# Antibody Fv variants against a plasmid stabilisation system protein

The target is a plasmid stabilisation system protein from Methanomicrobiales.

Target sequence: MRYTLIYSKRAQRKLKRLPEEAAARIVRALELLAEEEYPHLQVKRLTNLPLFSLRVGTHRVILAFEHRQLVIMAVALDHRKNAYDNL

Starting Fv, with VH and VL each numbered sequentially: VH: QVQLVQSGAEVKKPGASVKVSCKASGYDLRSILINWVRQAPGQGLEWMGDINMNSGDTQYDKKFQGRVTMTRDTSISTAYMELSRLRSDDTAVYYCARSHNFLGILLSLEVWGQGTTVTVSS VL: DIQMTQSPSFLSASVGDRVTITCRASQGIDEDLAWYQQKPEKAPKRLIYAADTLSSGVPSRFSGSGSGTEFTLTISSLQPEDFATYYCQQYYSYPWTFGQGTKLEIK

Backbone model:
């Protein structure tokens, strides 16, 4: 089953601010995920939220599965997010 | 490690055509657009168009529509810009520059070639 | 087409000065604005993208700001190597357009 990638406005703005090679790696990983037969097996579900995460290099992508769409909600620096989450 | 290397200078007569090459070393071509930007002597920068290196799809500025053809050869990672029916006011430095299109998310001109001087003398 | 208008077209300043160049878009372009530096007989070099994000290897004395229709490039303390021509460029919609340029010269 294939999904259509949809980028939220927030995710688009973040991707536009990344170094191009980092943005390219993230987009490639998301394209591969959207082509997976069982993409939910390749991502981690966030606690108490209907959201998932995928790690790509030093970044983490927050996403949702809605109908036949893979909705990219946010892109964040992995180390910073995890550190602040534990505070 | 990311480079755009252009072909050498050209001298042409009015009415001729010129074809400039741009080799894109060290790239994954899936999302890459090669843009062509020219600069007449003492003048500003003028966008001519771009080509998607993966699909071959092109966008041309209206000013050049009908005279410009942009192509690519993915086997050697090379883009081409051909400008026909040259006039003396086509004398300029022609640059190639890389941008990205990530499923409709357009990015700026990150890397530029060294430029190719085209002189059209009557 | 979106017109990009730079101000001033010409600027004379001394080493150590703080310099501000502005760029106006004829319609809203969100943050899809880049700044390029060009020295004589050289290709342009991107300084700033996404209105305020510094390209890799660009000195921190360069900064950008703005959103929508009005944007600025600031050099906090001018260095000898900063005397050049500066261009803004929108990449919000085709065709892509540049400002007319700002030439920054030694006073």
């Amino acid at each position: 089953m294939r999904y259509t990638l949809i980028y939220s406005k927030r995710a688009q703005r973040k991707l536009k601010r990344l170094p191009e090679e980092a943005a390219a790696r993230i987009v490639r990983a998301l394209e591969l995920l959207a082509e997976e037969e069982y993409p939910h097996l390749q991502v981690k579900r966030l606690t108490n939220l209907p959201l998932f995460s995928l790690r790509v290099g030093t970044h983490r992508v927050i996403l949702a599965f809605e109908h036949r769409q893979l909705v990219i909600m946010a892109v964040a620096l992995d180390h910073r997010k995890n550190a602040y989450d534990n505070l | 490690q990311v480079q755009l290397v252009q072909s050498g200078a050209e001298v042409k007569k009015p009415g001729a055509s010129v074809k400039v090459s741009c080799k894109a070393s060290g790239y994954d071509l899936r999302s890459i657009l090669i843009n062509w930007v020219r600069q007449a002597p003492g003048q500003g920068l003028e966008w001519m168009g771009d080509i998607n290196m993966n699909s071959g799809d092109t966008q041309y500025d209206k000013k050049f529509q009908g005279r410009v053809t942009m192509t690519r050869d993915t086997s050697i990672s090379t883009a081409y810009m051909e400008l026909s029916r040259l006039r003396s006011d086509d004398t300029a430095v022609y640059y190639c520059a890389r941008s990205h299109n990530f499923l409709g998310i357009l990015l700026s001109l990150e890397v530029w070639g060294q430029g190719t001087t085209v002189t059209v003398s009557s | 087409d979106i017109q990009m208008t730079q101000s001033p077209s010409f600027l004379s300043a001394s080493v150590g000065d703080r310099v501000t160049i502005t760029c106006r878009a004829s319609q809203g372009i969100d943050e899809d604005l880049a700044w390029y530096q060009q020295k004589p007989e050289k290709a342009p070099k991107r300084l700033i993208y996404a209105a305020d994000t510094l390209s890799s290897g660009v000195p921190s004395r360069f900064s950008g700001s703005g959103s929508g229709t009005e944007f600025t490039l600031t050099i906090s303390s001018l260095q000898p190597e900063d005397f050049a021509t500066y261009y803004c460029q929108q990449y919000y919609s085709y065709p892509w357009t540049f400002g007319q340029g700002t030439k920054l010269e030694i006073k």

Every structure and outcome here comes from computation, and none has been measured in an experiment.

1. What does VL Ala50Tyr, in CDR-L2, do to the starting design? It greatly reduces predicted binding. The alanine rests against target Arg17, whereas the tyrosine variant cannot be placed reliably on the target. A spot that suits a methyl group may have no room for an aromatic ring. The starting design remains the incumbent, the best so far.

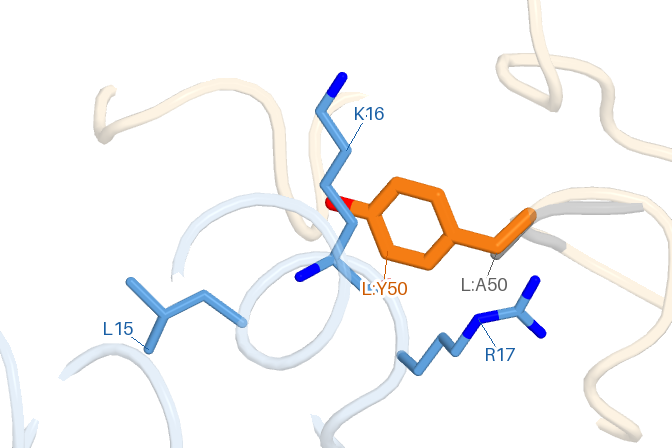
VL Ala50Tyr is overlaid on the earlier pose, with the old side chain gray, the new one orange and target Leu15, Lys16 and Arg17 blue. Each close-up shows one of several predicted models, with close polar atoms joined by dashes; the description keeps to bonds found in a majority of the models.

2. How does the framework swap VL Tyr49Glu fare? It comes out far behind in the prediction. The tyrosine lies against target Arg17 and Leu18 and hydrogen-bonds to their backbone. Glutamate could in principle pair with an arginine, but no dependable complex emerges, suggesting that charge cannot replace the ring and its hydroxyl.

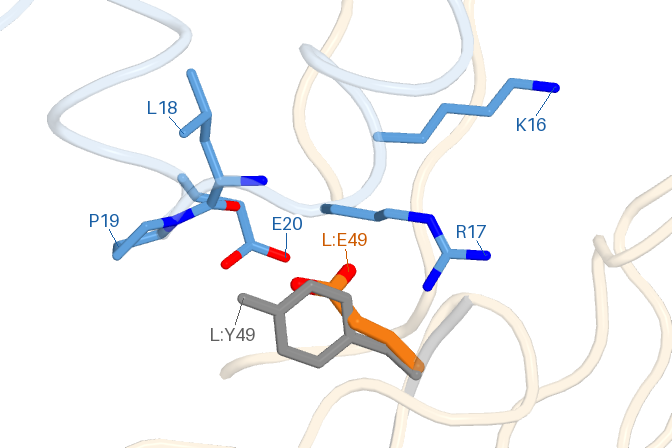
VL Tyr49Glu is overlaid on the earlier pose beside target Arg17 and Leu18.

3. What about VL Ala50Pro, back in CDR-L2? This is predicted to be very harmful. Alanine's contact with target Arg17 gives way to an uncertain binding arrangement. Proline is compact, but it restricts the backbone and lacks an amide hydrogen, so loop shape may matter here as well as space.

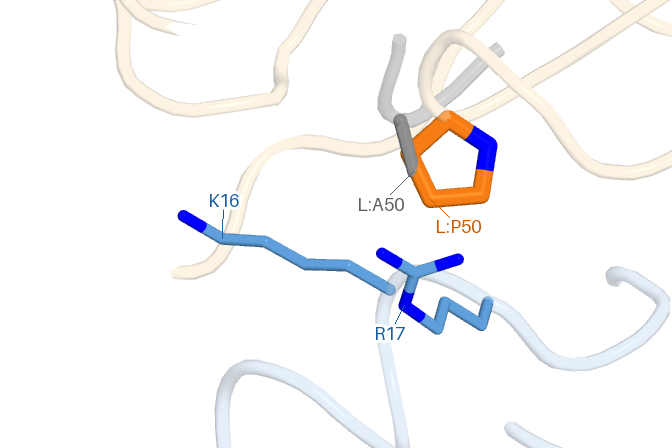
VL Ala50Pro is shown with target Lys16 and Arg17.

4. Suppose the framework position stays aromatic, with VL Tyr49Trp? The variant is a much poorer predicted binder, and its position on the target is unresolved. Tryptophan is larger and carries its hydrogen-bond donor elsewhere, so it probably cannot meet the backbone of target Arg17 and Leu18 as tyrosine does.

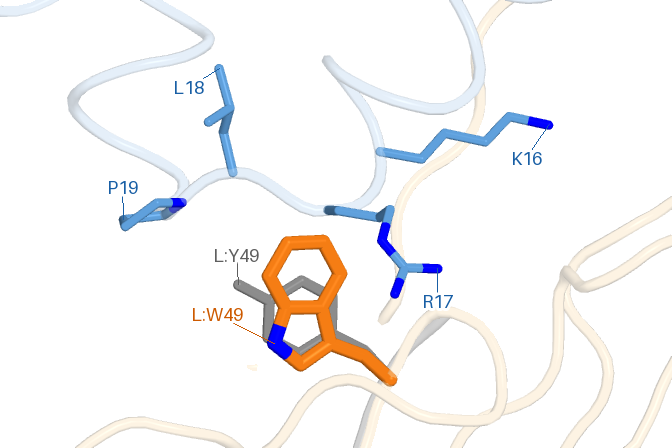
VL Tyr49Trp appears beside target Arg17, Leu18 and Pro19.

5. What follows from VL Asp32Phe in CDR-L1? Predicted binding is sharply reduced. The aspartate forms a salt bridge with target Lys16, on a helix, and the variant finds no convincing fit. A hydrophobic ring offers that lysine no countercharge, which may account for the loss.

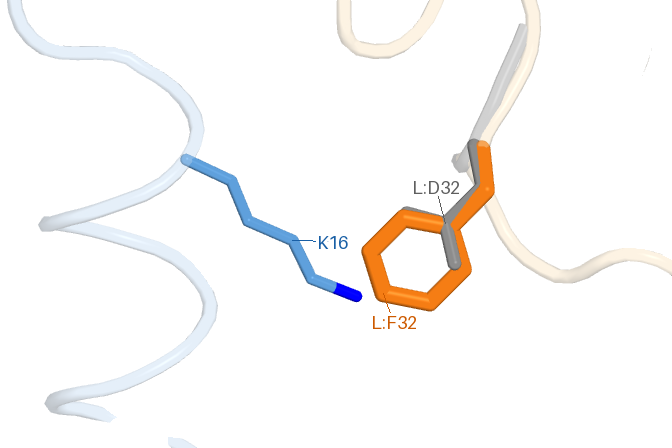
VL Asp32Phe is superimposed on the earlier pose next to target Lys16.

6. Where does an aliphatic framework swap, VL Tyr49Leu, land? Far behind in the prediction, with no trustworthy placement. Leucine is hydrophobic, but its side chain cannot hydrogen-bond to the backbone of target Arg17 and Leu18. Taken with glutamate and tryptophan, it suggests that the site needs tyrosine's particular pairing of shape and hydroxyl.

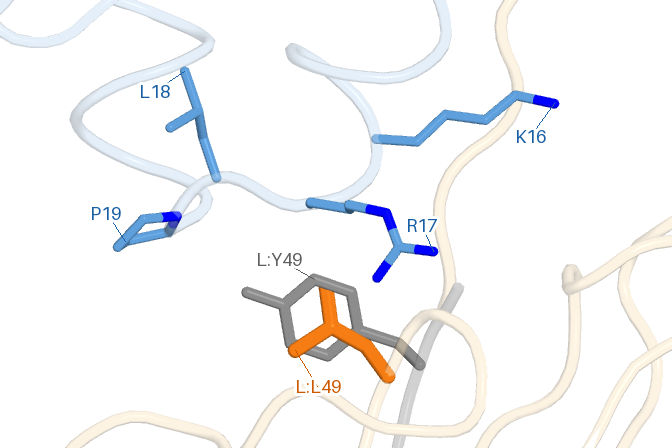
VL Tyr49Leu is drawn with target Arg17, Leu18 and Pro19.

7. What happens in CDR-H1 with VH Arg30Gln? The swap is predicted to impair binding severely. In the incumbent, the arginine makes a salt bridge with target Glu31. Glutamine is shorter and neutral, and losing that attraction may be why the variant has no well-defined bound position.

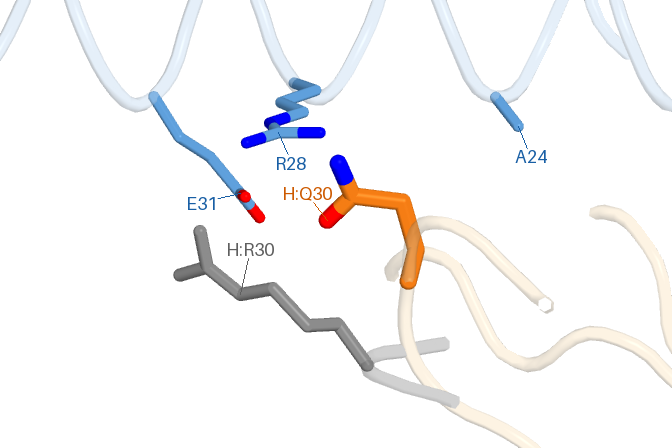
VH Arg30Gln is shown near target Arg28 and Glu31.

8. And VH Asp28Gln, in the same loop? It too is predicted to be very harmful. The aspartate pairs with target Arg28, while the glutamine variant's contacts are too uncertain to read. In the starting design, this loop appears to rely on matching both the positive and the negative charge on the target helix.

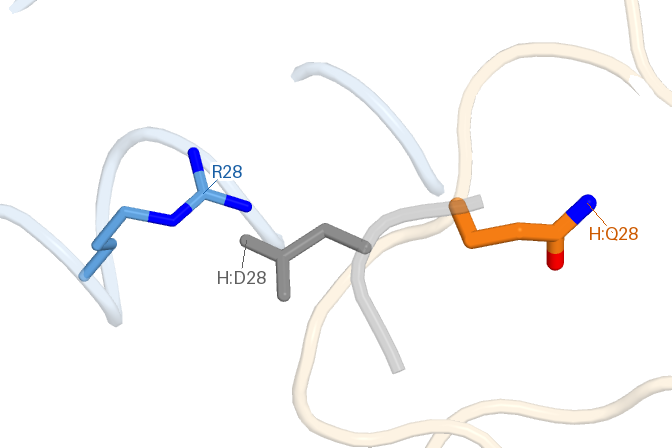
VH Asp28Gln is overlaid on the earlier pose beside target Arg28.

9. What does VH Glu110Asp, a shortening by one methylene in CDR-H3, bring? Predicted binding is greatly improved. Both acids touch target Glu20, so the pairing of like charges persists. Elsewhere in the loop, however, VH Leu103 gains contacts with target Val27 and Glu31. The shorter side chain may let the loop settle better, though its own contacts do not explain the gain. This variant becomes the incumbent.

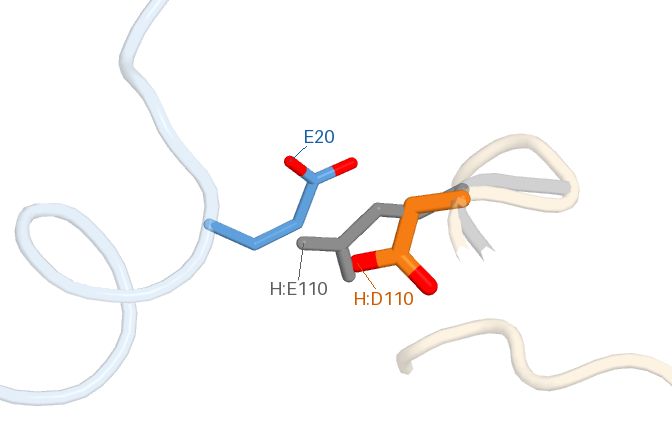
VH Glu110Asp is drawn next to target Glu20.

10. How does the new incumbent respond to VL Thr53Trp in CDR-L2? The result is a far poorer predicted binder. Threonine only grazes target Arg17, yet with tryptophan the complex cannot be modelled with any assurance. Added bulk may disturb the neighbouring binder residues that hold this arginine.

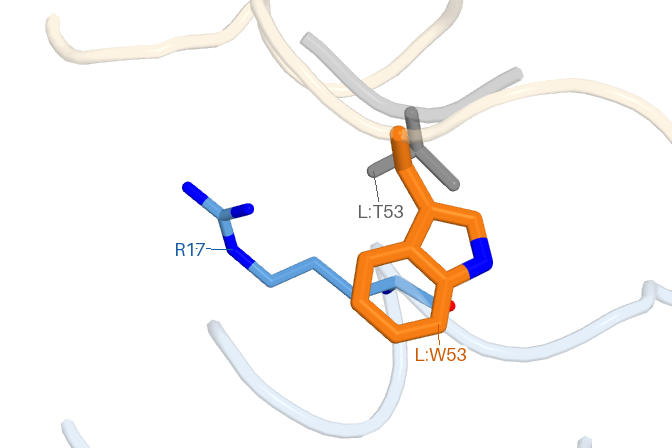
VL Thr53Trp appears with target Arg17.

11. What comes of VH Phe102Met in CDR-H3? It comes out behind in the prediction. Both side chains cover target Ala23, Ala24 and Val27, a hydrophobic patch on a helix, so the contacts alone do not explain the difference. Flexible methionine may pay more to adopt a fixed shape.

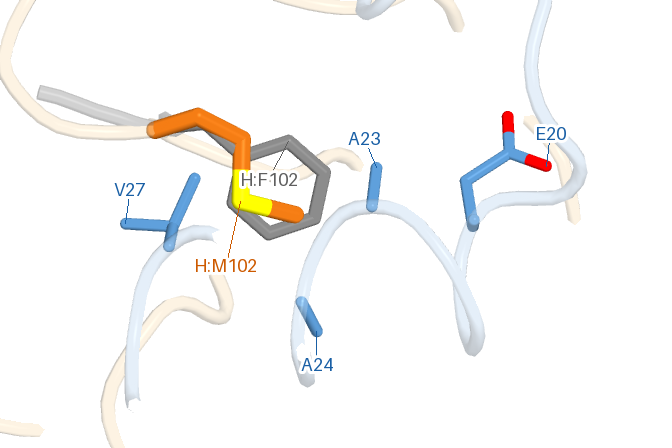
VH Phe102Met is shown against target Ala23, Ala24 and Val27.

12. How does the framework swap VL Tyr49Trp do now that VH Asp110 is present? Again, predicted binding is greatly reduced. Tyrosine still lies along target Arg17 and Leu18 and bonds to their backbone, and tryptophan again leaves the docking in doubt. The preference for tyrosine holds in both backgrounds.

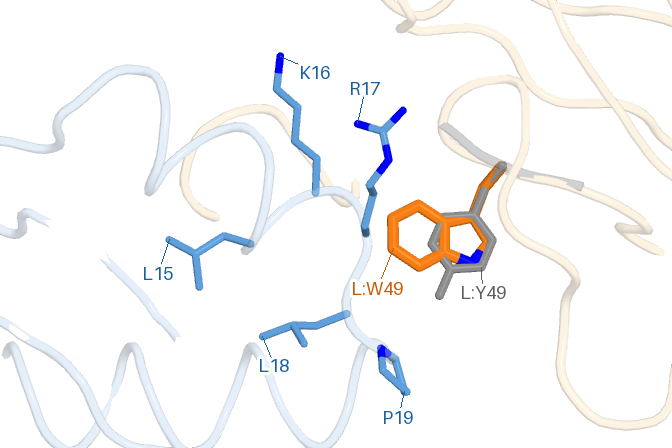
VL Tyr49Trp is superimposed on the earlier pose near target Arg17 and Leu18.

13. What is the effect of VH Ser31Tyr in CDR-H1? It is predicted to be helpful. Serine makes no lasting contact, whereas tyrosine reaches target Val27, Arg28 and Glu31 and hydrogen-bonds to that glutamate. The gain plausibly comes from a ring that spans the gap to the helix and brings a polar tip with it. The swap joins VH Asp110 in the incumbent.

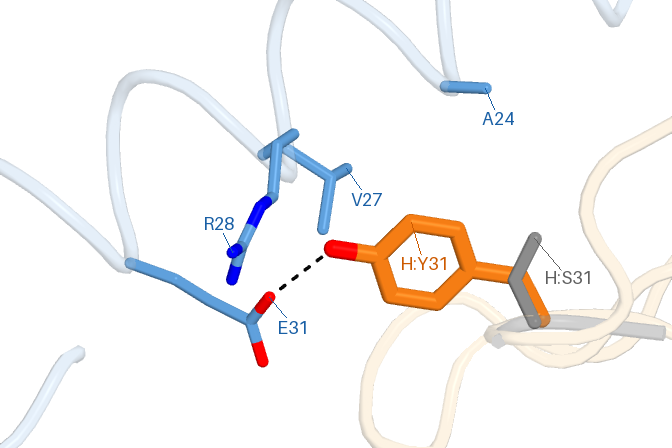
VH Ser31Tyr is drawn with target Val27, Arg28 and Glu31.

14. What if CDR-H1 takes VH Arg30Gln and VH Tyr31Asp together? The pair comes out far behind in the prediction. VH Arg30 by now leans against the like-charged target Arg28, and glutamine merely brushes target Arg28 and Glu31. Aspartate gives up tyrosine's packing and hydrogen bond and sets a negative charge near target Glu31, which also loses its contact with VH Leu103. Repulsion and lost packing are plausible causes, but the two swaps' shares cannot be separated.

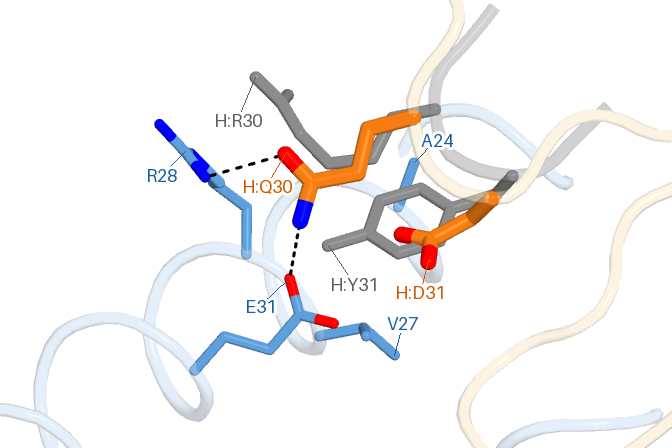
VH Arg30Gln and VH Tyr31Asp appear beside target Val27, Arg28 and Glu31.

15. How about VH Phe102Leu with VH Leu103Ser, both in CDR-H3? Together they are predicted to improve binding. VH Leu102 keeps phenylalanine's contacts with target Ala23, Ala24 and Val27. At VH 103, a leucine lying against target Val27 and Glu31 becomes a serine that touches target Tyr7 and hydrogen-bonds to Glu31. VH Tyr31 also picks up target Ala24. A hydroxyl may suit the glutamate better than a hydrocarbon does, but neither swap is tested alone. Both enter the incumbent.

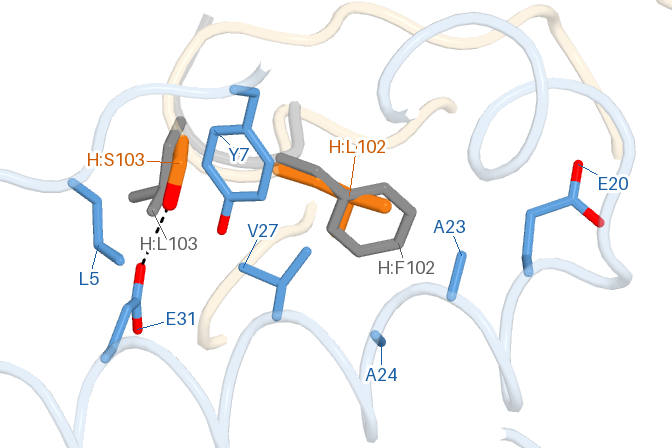
VH Phe102Leu and VH Leu103Ser are shown with target Tyr7, Ala23, Ala24, Val27 and Glu31.

16. What results from combining VH Ile105Gln in CDR-H3 with VL Tyr49Glu in the framework? A much poorer predicted binder, with no settled orientation on the target. The isoleucine nestles against target Tyr7, Gln12 and Lys16, while the tyrosine touches target Arg17 and bonds to its backbone. VL Tyr49Glu was very harmful alone in an earlier prediction and could explain this result, so the effect of VH Gln105 remains unknown.

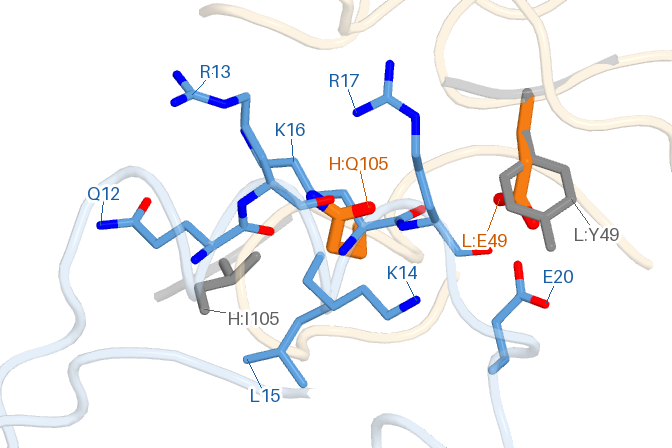
VH Ile105Gln and VL Tyr49Glu are overlaid on the earlier pose near target Gln12, Lys16 and Arg17.

17. What does VH His100Phe do in CDR-H3? Predicted binding is essentially unchanged. Histidine sits against target Glu20, and phenylalanine keeps that contact while adding target Ala24. The extra packing may be offset by putting a nonpolar ring beside an acid. The incumbent keeps its histidine.

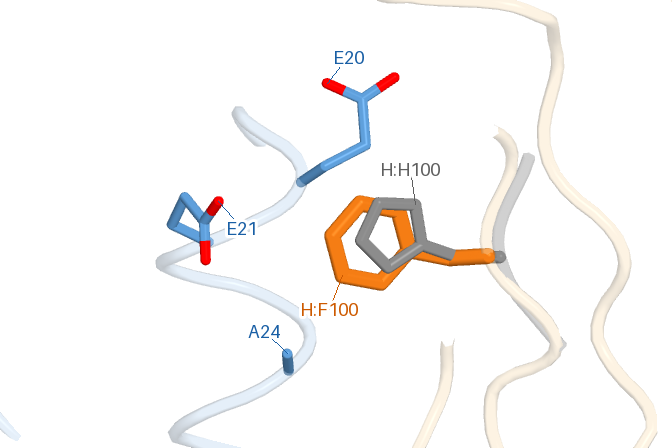
VH His100Phe is drawn beside target Glu20 and Ala24.

The best design in the series is that of trial 15, which carries VH Ser31Tyr, Phe102Leu, Leu103Ser and Glu110Asp with VL unchanged. It comes out far ahead of the start in the prediction, and its interface is modelled with confidence.

Final sequence: VH: QVQLVQSGAEVKKPGASVKVSCKASGYDLRYILINWVRQAPGQGLEWMGDINMNSGDTQYDKKFQGRVTMTRDTSISTAYMELSRLRSDDTAVYYCARSHNLSGILLSLDVWGQGTTVTVSS VL: DIQMTQSPSFLSASVGDRVTITCRASQGIDEDLAWYQQKPEKAPKRLIYAADTLSSGVPSRFSGSGSGTEFTLTISSLQPEDFATYYCQQYYSYPWTFGQGTKLEIK

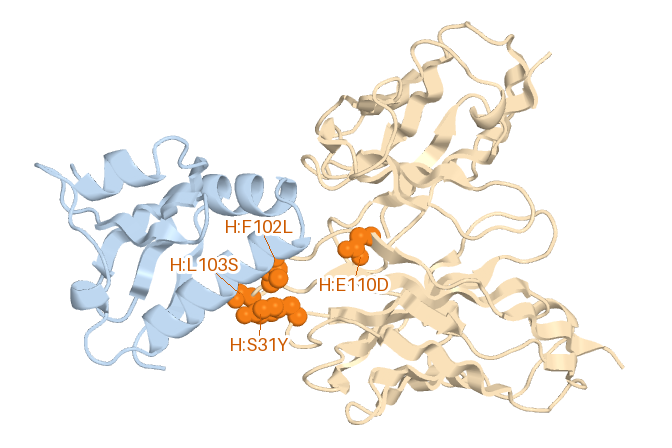
The whole final complex shows the target in pale blue and the binder in pale orange, with side chains that differ from the start as orange spheres.

What, then, does this target want from a binder? Along its basic helix, the predictions favor acidic partners: VL Asp32 for target Lys16, supported by VL Asp30 for target Lys9 and VL Asp52 for target Arg17, although only the first was varied. Around target Arg17 they favor tyrosine at VL 49, with its bond to the backbone, and a small alanine at VL 50. VH Ile105 and Leu107 add hydrophobic contact with target Lys16, and VL Arg46 pairs with target Glu20, though none of these was tested alone.

On the other helix, the predictions favor a hydrophobic side chain at VH 102 over target Ala23, Ala24 and Val27, with leucine there and serine at VH 103 the best combination tried. They also favor tyrosine at VH 31, which, like that serine, hydrogen-bonds to target Glu31. Beside target Glu20, aspartate is preferred to glutamate at VH 110, while VH 100 accepts histidine or phenylalanine.

The predictions argue against replacing VL Tyr49 or Asp32, against large rings at VL 50 or 53, and against proline at VL 50 or methionine at VH 102. They also disfavor glutamine at VH 28 or 30, at least in the starting design, where both positions form salt bridges. An acid at VH 31, facing target Glu31, looks unwise too, although it was tried only alongside another swap.